Side chain choices in a nanobody against SmtB

The target is the HTH-type transcriptional repressor SmtB from Clostridia: MNQDDLAVKIFKALGHPVRFKIMKFLCNGPKCVCKLNEEFEYSQANLSQHLRILKDAGLVKNEKVGLEVHYRLYNDNVKNIVDNVEKYVLDYVNNIKETGLV

The starting nanobody, numbered sequentially along its chain, is: EVQLVESGGGLVQPGGSLRLSCAASGFTVRLNLMSWVRQAPGKGLEWIGRIYATGTITYNPSLKSLVTISRDNSKNTLYLQMNSLRAEDTATYYCATLQFDEDTDELEIYWGQGTTVTVSS

The predicted pose of the binder on its target:
């Protein structure tokens, strides 16, 4: 697997509505699986599969804290990826709406 | 239905402080970009600052020392703390967000009704 294949794996992991929302939620700090289930109960049927895809892509990591499993972003560079996507979406919208107010 | 309701405005003396609230419904504040904007009487709109879903906050450089943006995700509410208020801070203050609008089939900017702050002795 070359560098481009790894980069494509990362983008494929982010390229799902539920997984991108999970990433935004984890940008606010680590969350136990219970909090993730509460946040995403109606938006997907396979939270554990989504988390596995994100983990396999190196975007999140988990740890056992007592009897709970907690997820967090792998590091600050991953947070920066999510930040930059959100900033670019805003640029896109502001260009179409011809506004800079949002 | 997406709604934004600002509150907390009123009359305050120069040098005073005030905290504005923006109660959101129809979407989750923690997962969405939120902005504060103000309009002084007879003037254009002035952007104050923005909080991204990630928690990253950016401010208008000319207002950065005077304001602080925060949110309480459990209350689905955005806040604007203003300190050392001056007469020039007299304005109507609005919160805003981006949401998909099913009627237009586009991302649209949603605004609250605004809350008025008057700084006067």
């Amino acid at each position: 697997m070359n560098q481009d294949d790894l980069a494509v794996k990362i983008f494929k992991a982010l390229g799902h509505p539920v997984r991108f929302k999970i990433m935004k939620f984890l940008c606010n700090g680590p969350k136990c699986v219970c909090k993730l289930n509460e946040e995403f109960e109606y938006s997907q049927a396979n939270l554990s599969q989504h988390l596995r895809i994100l983990k396999d892509a190196g975007l999140v990591k988990n740890e056992k804290v007592g009897l709970e499993v907690h997820y967090r972003l792998y590091n600050d560079n991953v947070k920066n990826i999510v930040d930059n996507v959100e900033k670019y979406v805003l640029d896109y919208v502001n260009n179409i709406k011809e506004t800079g107010l949002v | 239905e997406v709604q934004l309701v600002e509150s907390g405005g009123g009359l305050v003396q120069p040098g005073g402080s005030l905290r504005l609230s923006c109660a959101a419904s129809g979407f989750t504040v923690r997962l969405n970009l939120m902005s504060w904007v103000r309009q002084a009487p007879g003037k254009g709109l002035e952007w104050i600052g923005r909080i991204y879903a990630t928690g990253t906050i950016t401010y208008n450089p000319s207002l950065k020392s005077l304001v602080t943006i925060s949110r309480d995700n459990s209350k689905n509410t955005l806040y604007l703390q203003m300190n050392s208020l001056r007469a020039e801070d007299t304005a109507t203050y609005y919160c805003a967000t981006l949401q998909f609008d099913e009627d237009t089939d586009e991302l649209e900017i949603y605004w609250g009704q605004g809350t008025t702050v008057t700084v006067s002795s």

All structures and effects on binding described here are computed rather than measured.

The first mutant changes the binder's Ser35 to Arg and Leu98 to Gln. Both original residues touch target Val102, and Leu98 also meets target Val93. For this pair, the prediction is much looser binding. No reliable pose emerges, so we can only infer that polar groups may suit this hydrophobic patch poorly. The starting nanobody remains the working design.

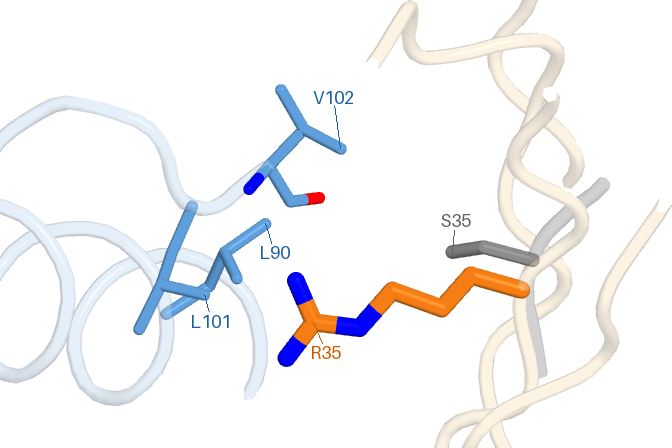
Ser35 to Arg near target Leu90, Leu101 and Val102, with the old side chain gray, the new one orange and target residues blue. Dashes in these pictures mark polar contacts in a single prediction; the text goes by what most predictions agree on, which may be fewer bonds.

Binder Glu108, in CDR3, forms a salt bridge with target Lys97. Changing Glu108 to Asp probably leaves predicted binding about as tight. The bridge survives, suggesting that either acid can reach the lysine. Glu108 stays.

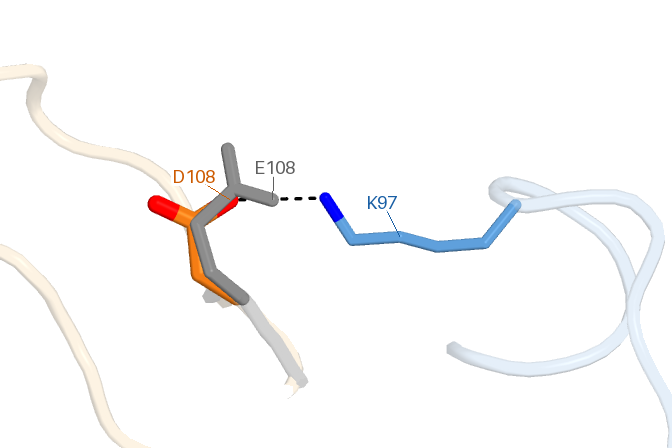
Glu108 to Asp beside target Lys97.

The next mutant combines Tyr52 to Arg with Glu108 to Ala. The CDR2 tyrosine lies against target Glu86, Lys87 and Leu90, while the glutamate pairs with target Lys97. Introduced together, the substitutions are a predicted setback and are dropped. The pose is uncertain, and losing either the ring or the salt bridge could be responsible.

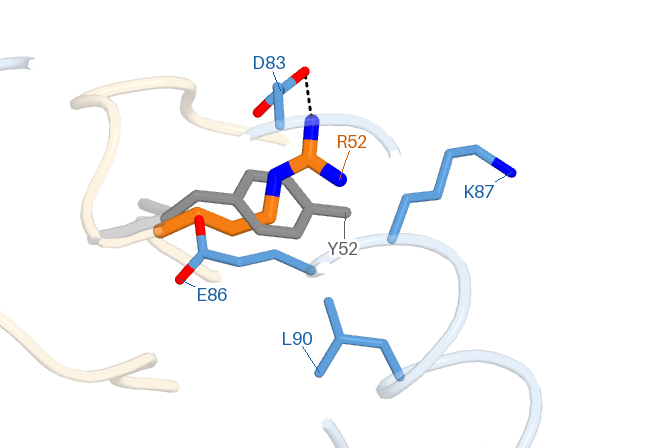
Tyr52 to Arg among target Asp83, Glu86, Lys87 and Leu90.

Now take Thr54 to Ser with Leu107 to Val. The threonine touches target Cys27, Val82 and Asp83, hydrogen bonding to the aspartate. The leucine touches target Val93, and its backbone bonds to target Lys97. With both substitutions included, the binder is expected to outbind the working design, and it takes over that role. Ser54 keeps the hydrogen bond and rests against target Cys27 and Lys79, while Val107 keeps the packing but loses the backbone bond. Smaller side chains may fit more easily, though neither can be credited alone.

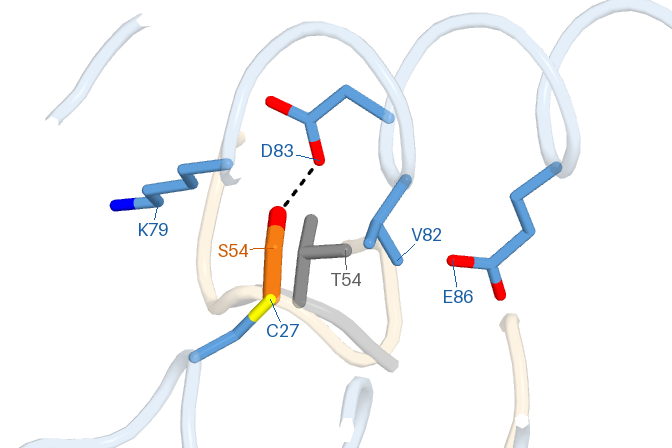
Thr54 to Ser near target Cys27, Lys79, Val82 and Asp83.

Binder Ser35 now touches target Val102 and hydrogen bonds to its backbone. As for Ser35 to Met, modelled binding is much like that of the working design. Methionine reaches target Leu90 instead, so new hydrophobic contact may offset the lost bond. Serine is retained.

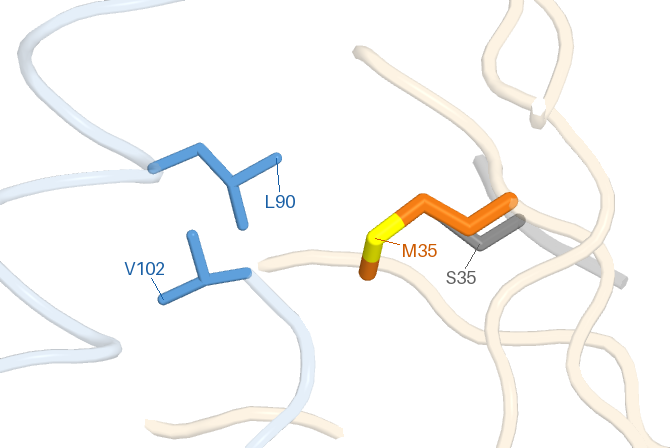
Ser35 to Met with target Leu90 and Val102.

Tyr52 to Phe removes the hydroxyl from a binder ring that currently meets target Glu86 and Lys87. This probably leaves computed affinity about where it was. Phenylalanine keeps both contacts and adds target Leu90, suggesting that the hydroxyl is dispensable. The working design keeps tyrosine.

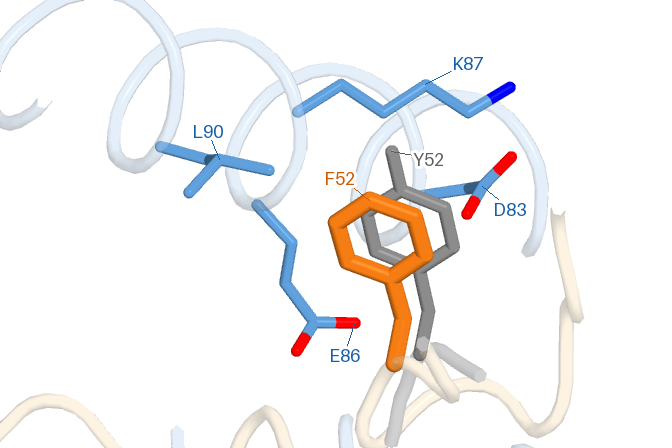
Tyr52 to Phe beside target Glu86, Lys87 and Leu90.

Consider Leu33 to Phe with Ser54 to Arg. The CDR1 leucine contacts target Leu90 and bonds through its backbone to target Glu86, while the serine sits among target Cys27, Lys79 and Asp83. In this binder, the pair is a large predicted setback and is discarded. There is no dependable pose, but crowding at either enlarged position is plausible.

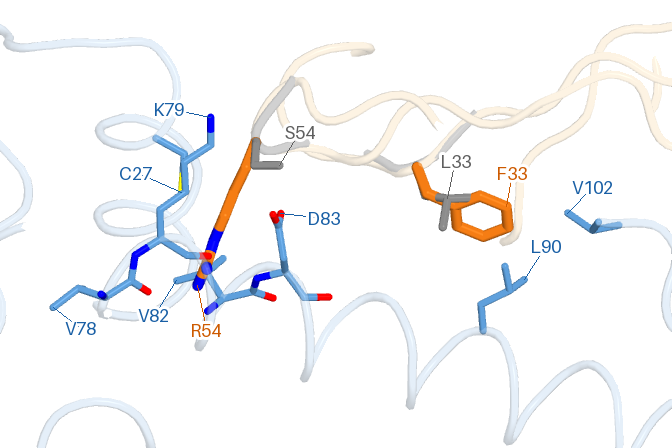
Ser54 to Arg and Leu33 to Phe, laid onto the earlier design's pose, near target Cys27, Lys79, Asp83 and Leu90.

Ser35 to Thr adds a methyl group to the serine that bonds to target Val102. As long as threonine is present, the binder is predicted to track the working design closely. It touches target Leu101, while binder Trp47 picks up contact with target Val102. The target's tail seems able to adjust, and Ser35 stays.

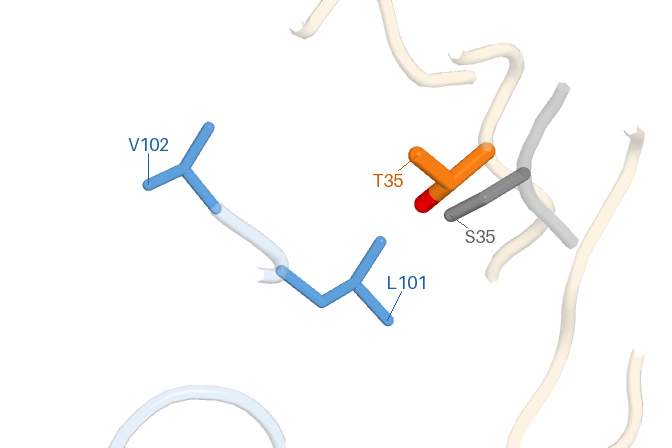
Ser35 to Thr beside target Leu101 and Val102.

Ser54 to Tyr replaces the serine that touches target Cys27 and Lys79 and bonds to target Asp83. Here the prediction is far looser binding, so serine is kept. The mutant cannot be placed reliably. Tyrosine still offers a hydroxyl, but its ring is probably too large for a site that accepts serine and threonine.

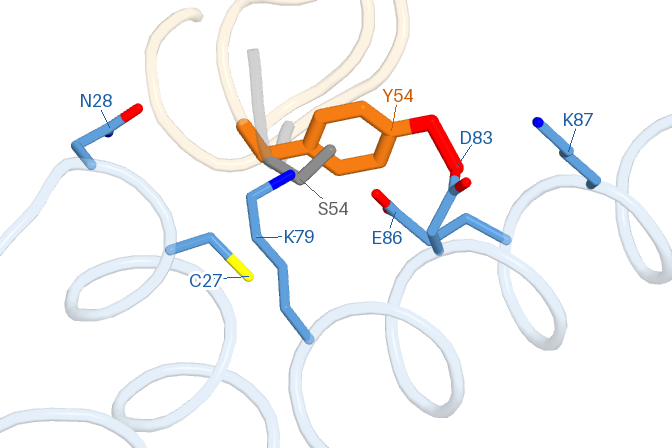
Ser54 to Tyr among target Cys27, Lys79, Asp83 and Glu86.

Leu33 to Asp alters the binder residue that lies against target Leu90 and bonds through its backbone to target Glu86. It is expected to leave the binder holding much less tightly, and is rejected. No trustworthy pose results, but a carboxylate would presumably sacrifice hydrophobic contact and repel the nearby glutamate.

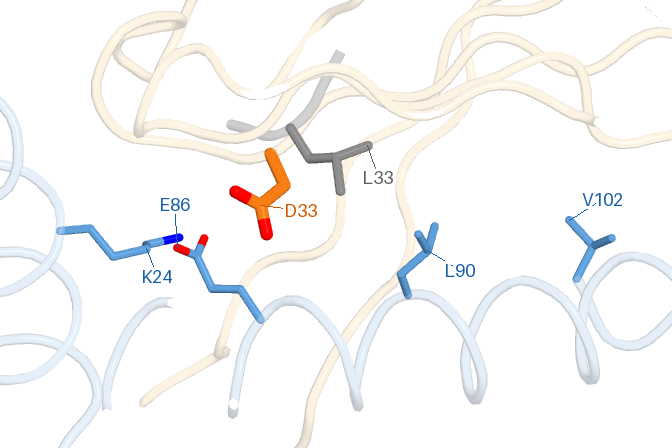
Leu33 to Asp near target Lys24, Glu86, Leu90 and Val102.

Arg30 to Gly removes a CDR1 side chain that leans on target Phe25 and forms a salt bridge with target Glu39. Introduced into this binder, it is a predicted improvement and enters the working design. Glycine only grazes target Asn28, but binder Tyr52 gains contact with target Leu90, and binder Ser54 adds packing against target Asp83 and a backbone bond to target Glu86. Some other contacts disappear. Perhaps a more flexible CDR1 lets CDR2 settle, outweighing the lost salt bridge.

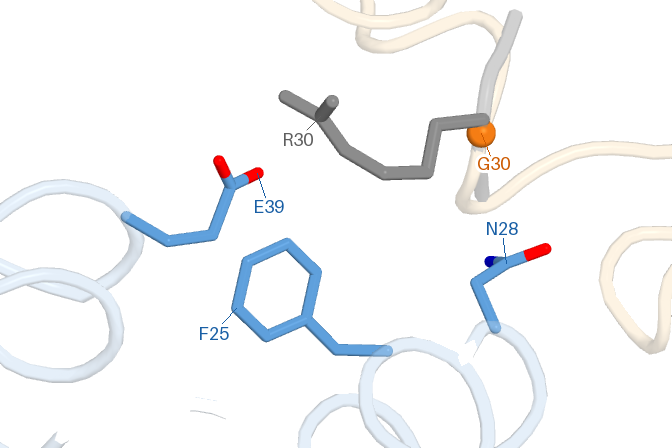
Arg30 to Gly with target Phe25, Asn28 and Glu39.

Ala53 to Leu enlarges a CDR2 residue that touches target Lys24 and bonds through its backbone to target Glu86. With leucine included, the binder is expected to underperform the working design, so alanine stays. Leucine contacts target Lys24, Cys27 and Glu86, but binder Leu31 loses its packing against that lysine and binder Ser35 releases target Val102. The added bulk may shift the whole binder.

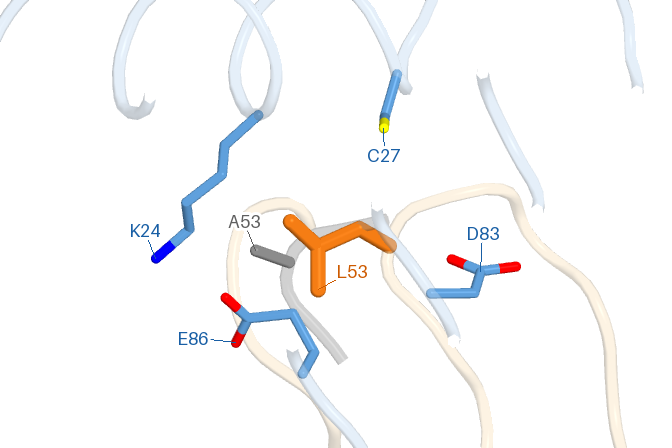
Ala53 to Leu among target Lys24, Cys27, Asp83 and Glu86.

Another mutant pairs Tyr52 to His with Val107 to Tyr. The old ring spans target Glu86, Lys87 and Leu90, and the valine contacts target Val93 and Lys97. For this combination, computed binding is looser, and neither is kept. Tyr107 preserves the valine's contacts, while His52 hydrogen bonds to target Glu86 and the Asp83 backbone but leaves target Leu90. Polar bonds may not repay lost hydrophobic packing, although either substitution could be responsible.

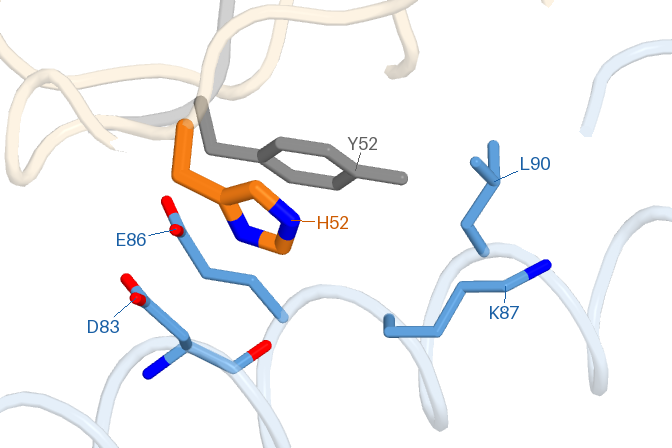
Tyr52 to His beside target Asp83, Glu86, Lys87 and Leu90.

Tyr52 to Asp with Ile109 to His replaces the same ring along with a CDR3 isoleucine that touches target Val102. The pair probably leaves predicted binding far weaker, and is set aside. With no reliable pose, repulsion from target Asp83 and Glu86 and poorer packing around the tail both remain conjectures.

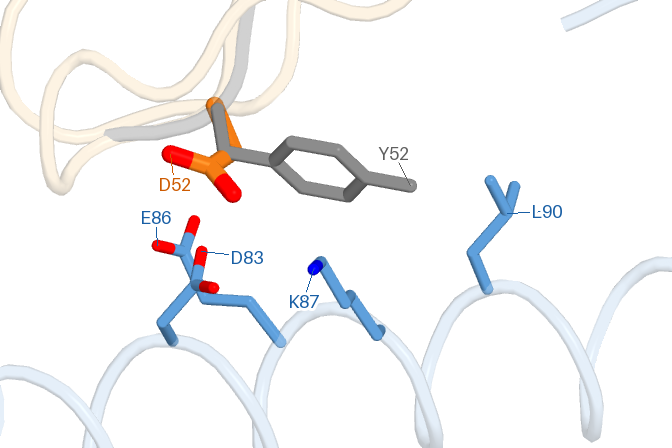
Tyr52 to Asp, laid onto the earlier design's pose, near target Asp83, Glu86, Lys87 and Leu90.

Thr58 to Glu changes a CDR2 residue that has no lasting contact with the target. Placed in this binder, it improves modelled binding and joins the working design. Glu58 forms a salt bridge with target Lys87. The longer, charged side chain apparently reaches a new partner without disturbing the other contacts.

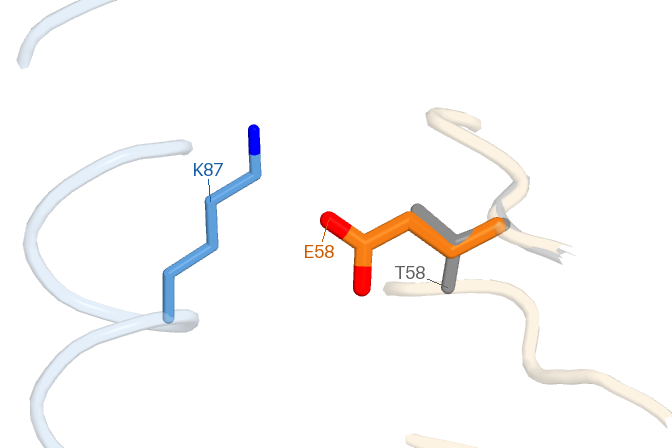
Thr58 to Glu beside target Lys87.

Next come Leu31 to Asp and Ala53 to Leu together. Binder Leu31 rests on target Lys24 and Phe25, with a backbone bond to the lysine, and the alanine meets target Lys24 and Glu86. Carrying both, the binder is predicted to fall far below the working design, which stands. Leu53 adds target Cys27, but Asp31 loses the old contacts and approaches target Glu39. Since Ala53 to Leu alone costs less in the earlier design, lost packing and charge repulsion at position 31 likely add to the harm.

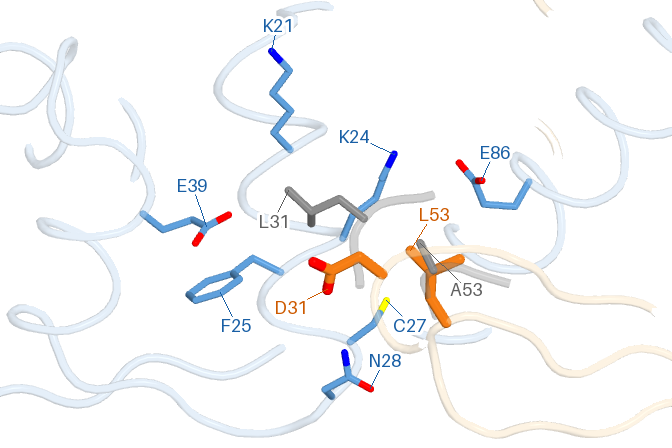
Ala53 to Leu and Leu31 to Asp near target Lys24, Phe25, Cys27, Glu39 and Glu86.

Leu31 to Glu with Glu108 to Trp replaces the leucine on target Lys24 and Phe25 and an acid paired with target Lys97. For this mutant, predicted binding is much looser, and it is dropped. Glu31 lies near the like charge of target Glu39, Trp108 finds no stable partner, and binder Glu106 also loses its bridge to target Lys97. Repulsion and lost attraction may both contribute.

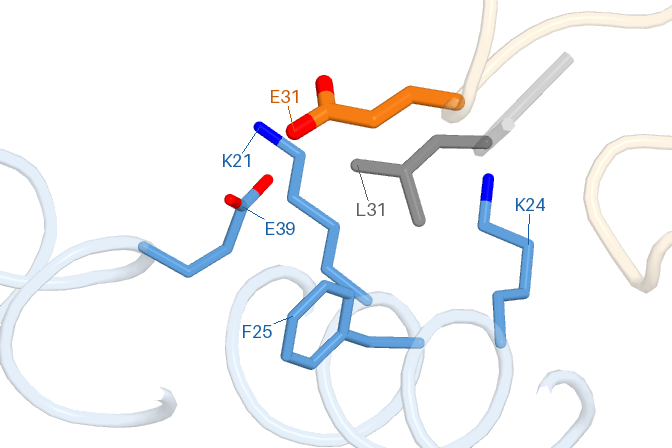
Leu31 to Glu among target Lys21, Lys24, Phe25 and Glu39.

Now pair Thr28 to Glu with Ala53 to Leu. The CDR1 threonine just brushes target Glu39, while the alanine contacts target Lys24 and Glu86. Together they are expected to leave the binder gripping far less tightly, and neither is adopted. Leu53 touches both of the alanine's partners, Glu28 sits close to target Glu39, and binder Tyr52 loses target Glu86 and Leu90. Charge repulsion plausibly compounds the cost of the bulkier leucine.

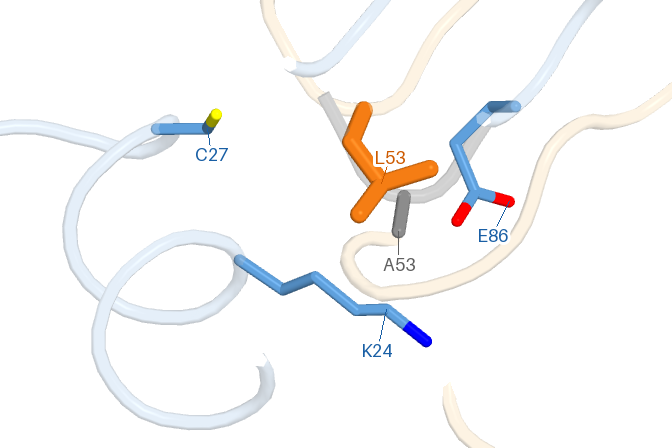
Ala53 to Leu with target Lys24, Cys27 and Glu86.

The best design overall carries Arg30 to Gly, Thr54 to Ser, Thr58 to Glu and Leu107 to Val. Its interface is modelled with confidence, and it is predicted to bind far better than the starting nanobody.

Its sequence is: EVQLVESGGGLVQPGGSLRLSCAASGFTVGLNLMSWVRQAPGKGLEWIGRIYASGTIEYNPSLKSLVTISRDNSKNTLYLQMNSLRAEDTATYYCATLQFDEDTDEVEIYWGQGTTVTVSS

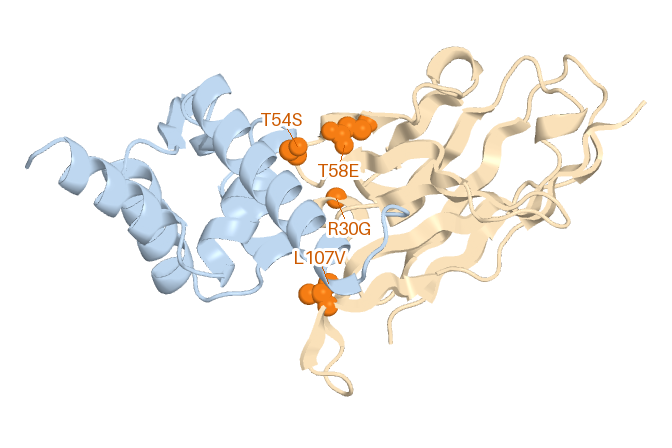
The whole final complex, with the target pale blue, the binder pale orange and side chains that differ from the start as orange spheres.

Against this target, the predictions favor hydrophobic contact from binder Leu31 to target Lys24 and Phe25, and from binder Leu33 to target Leu90. Binder position 52 suits tyrosine or phenylalanine. Target Val93, Leu101 and Val102 are covered by binder Leu45, Trp47, Leu98, Val107 and Ile109, while nearby position 35 accepts serine, threonine or methionine.

They also favor small binder residues in the loops: glycine at 30, alanine at 53, and serine at 54 bonding to target Asp83. Acids suit binder positions facing target lysines, with Glu58 meeting Lys87, and Glu106 and either acid at 108 meeting Lys97. The predictions argue against bulk at binder positions 53 and 54 and an acid at 33. On the less direct evidence of paired substitutions, they also discourage charged residues or histidine at 52, and acids at 28 or 31 near target Glu39.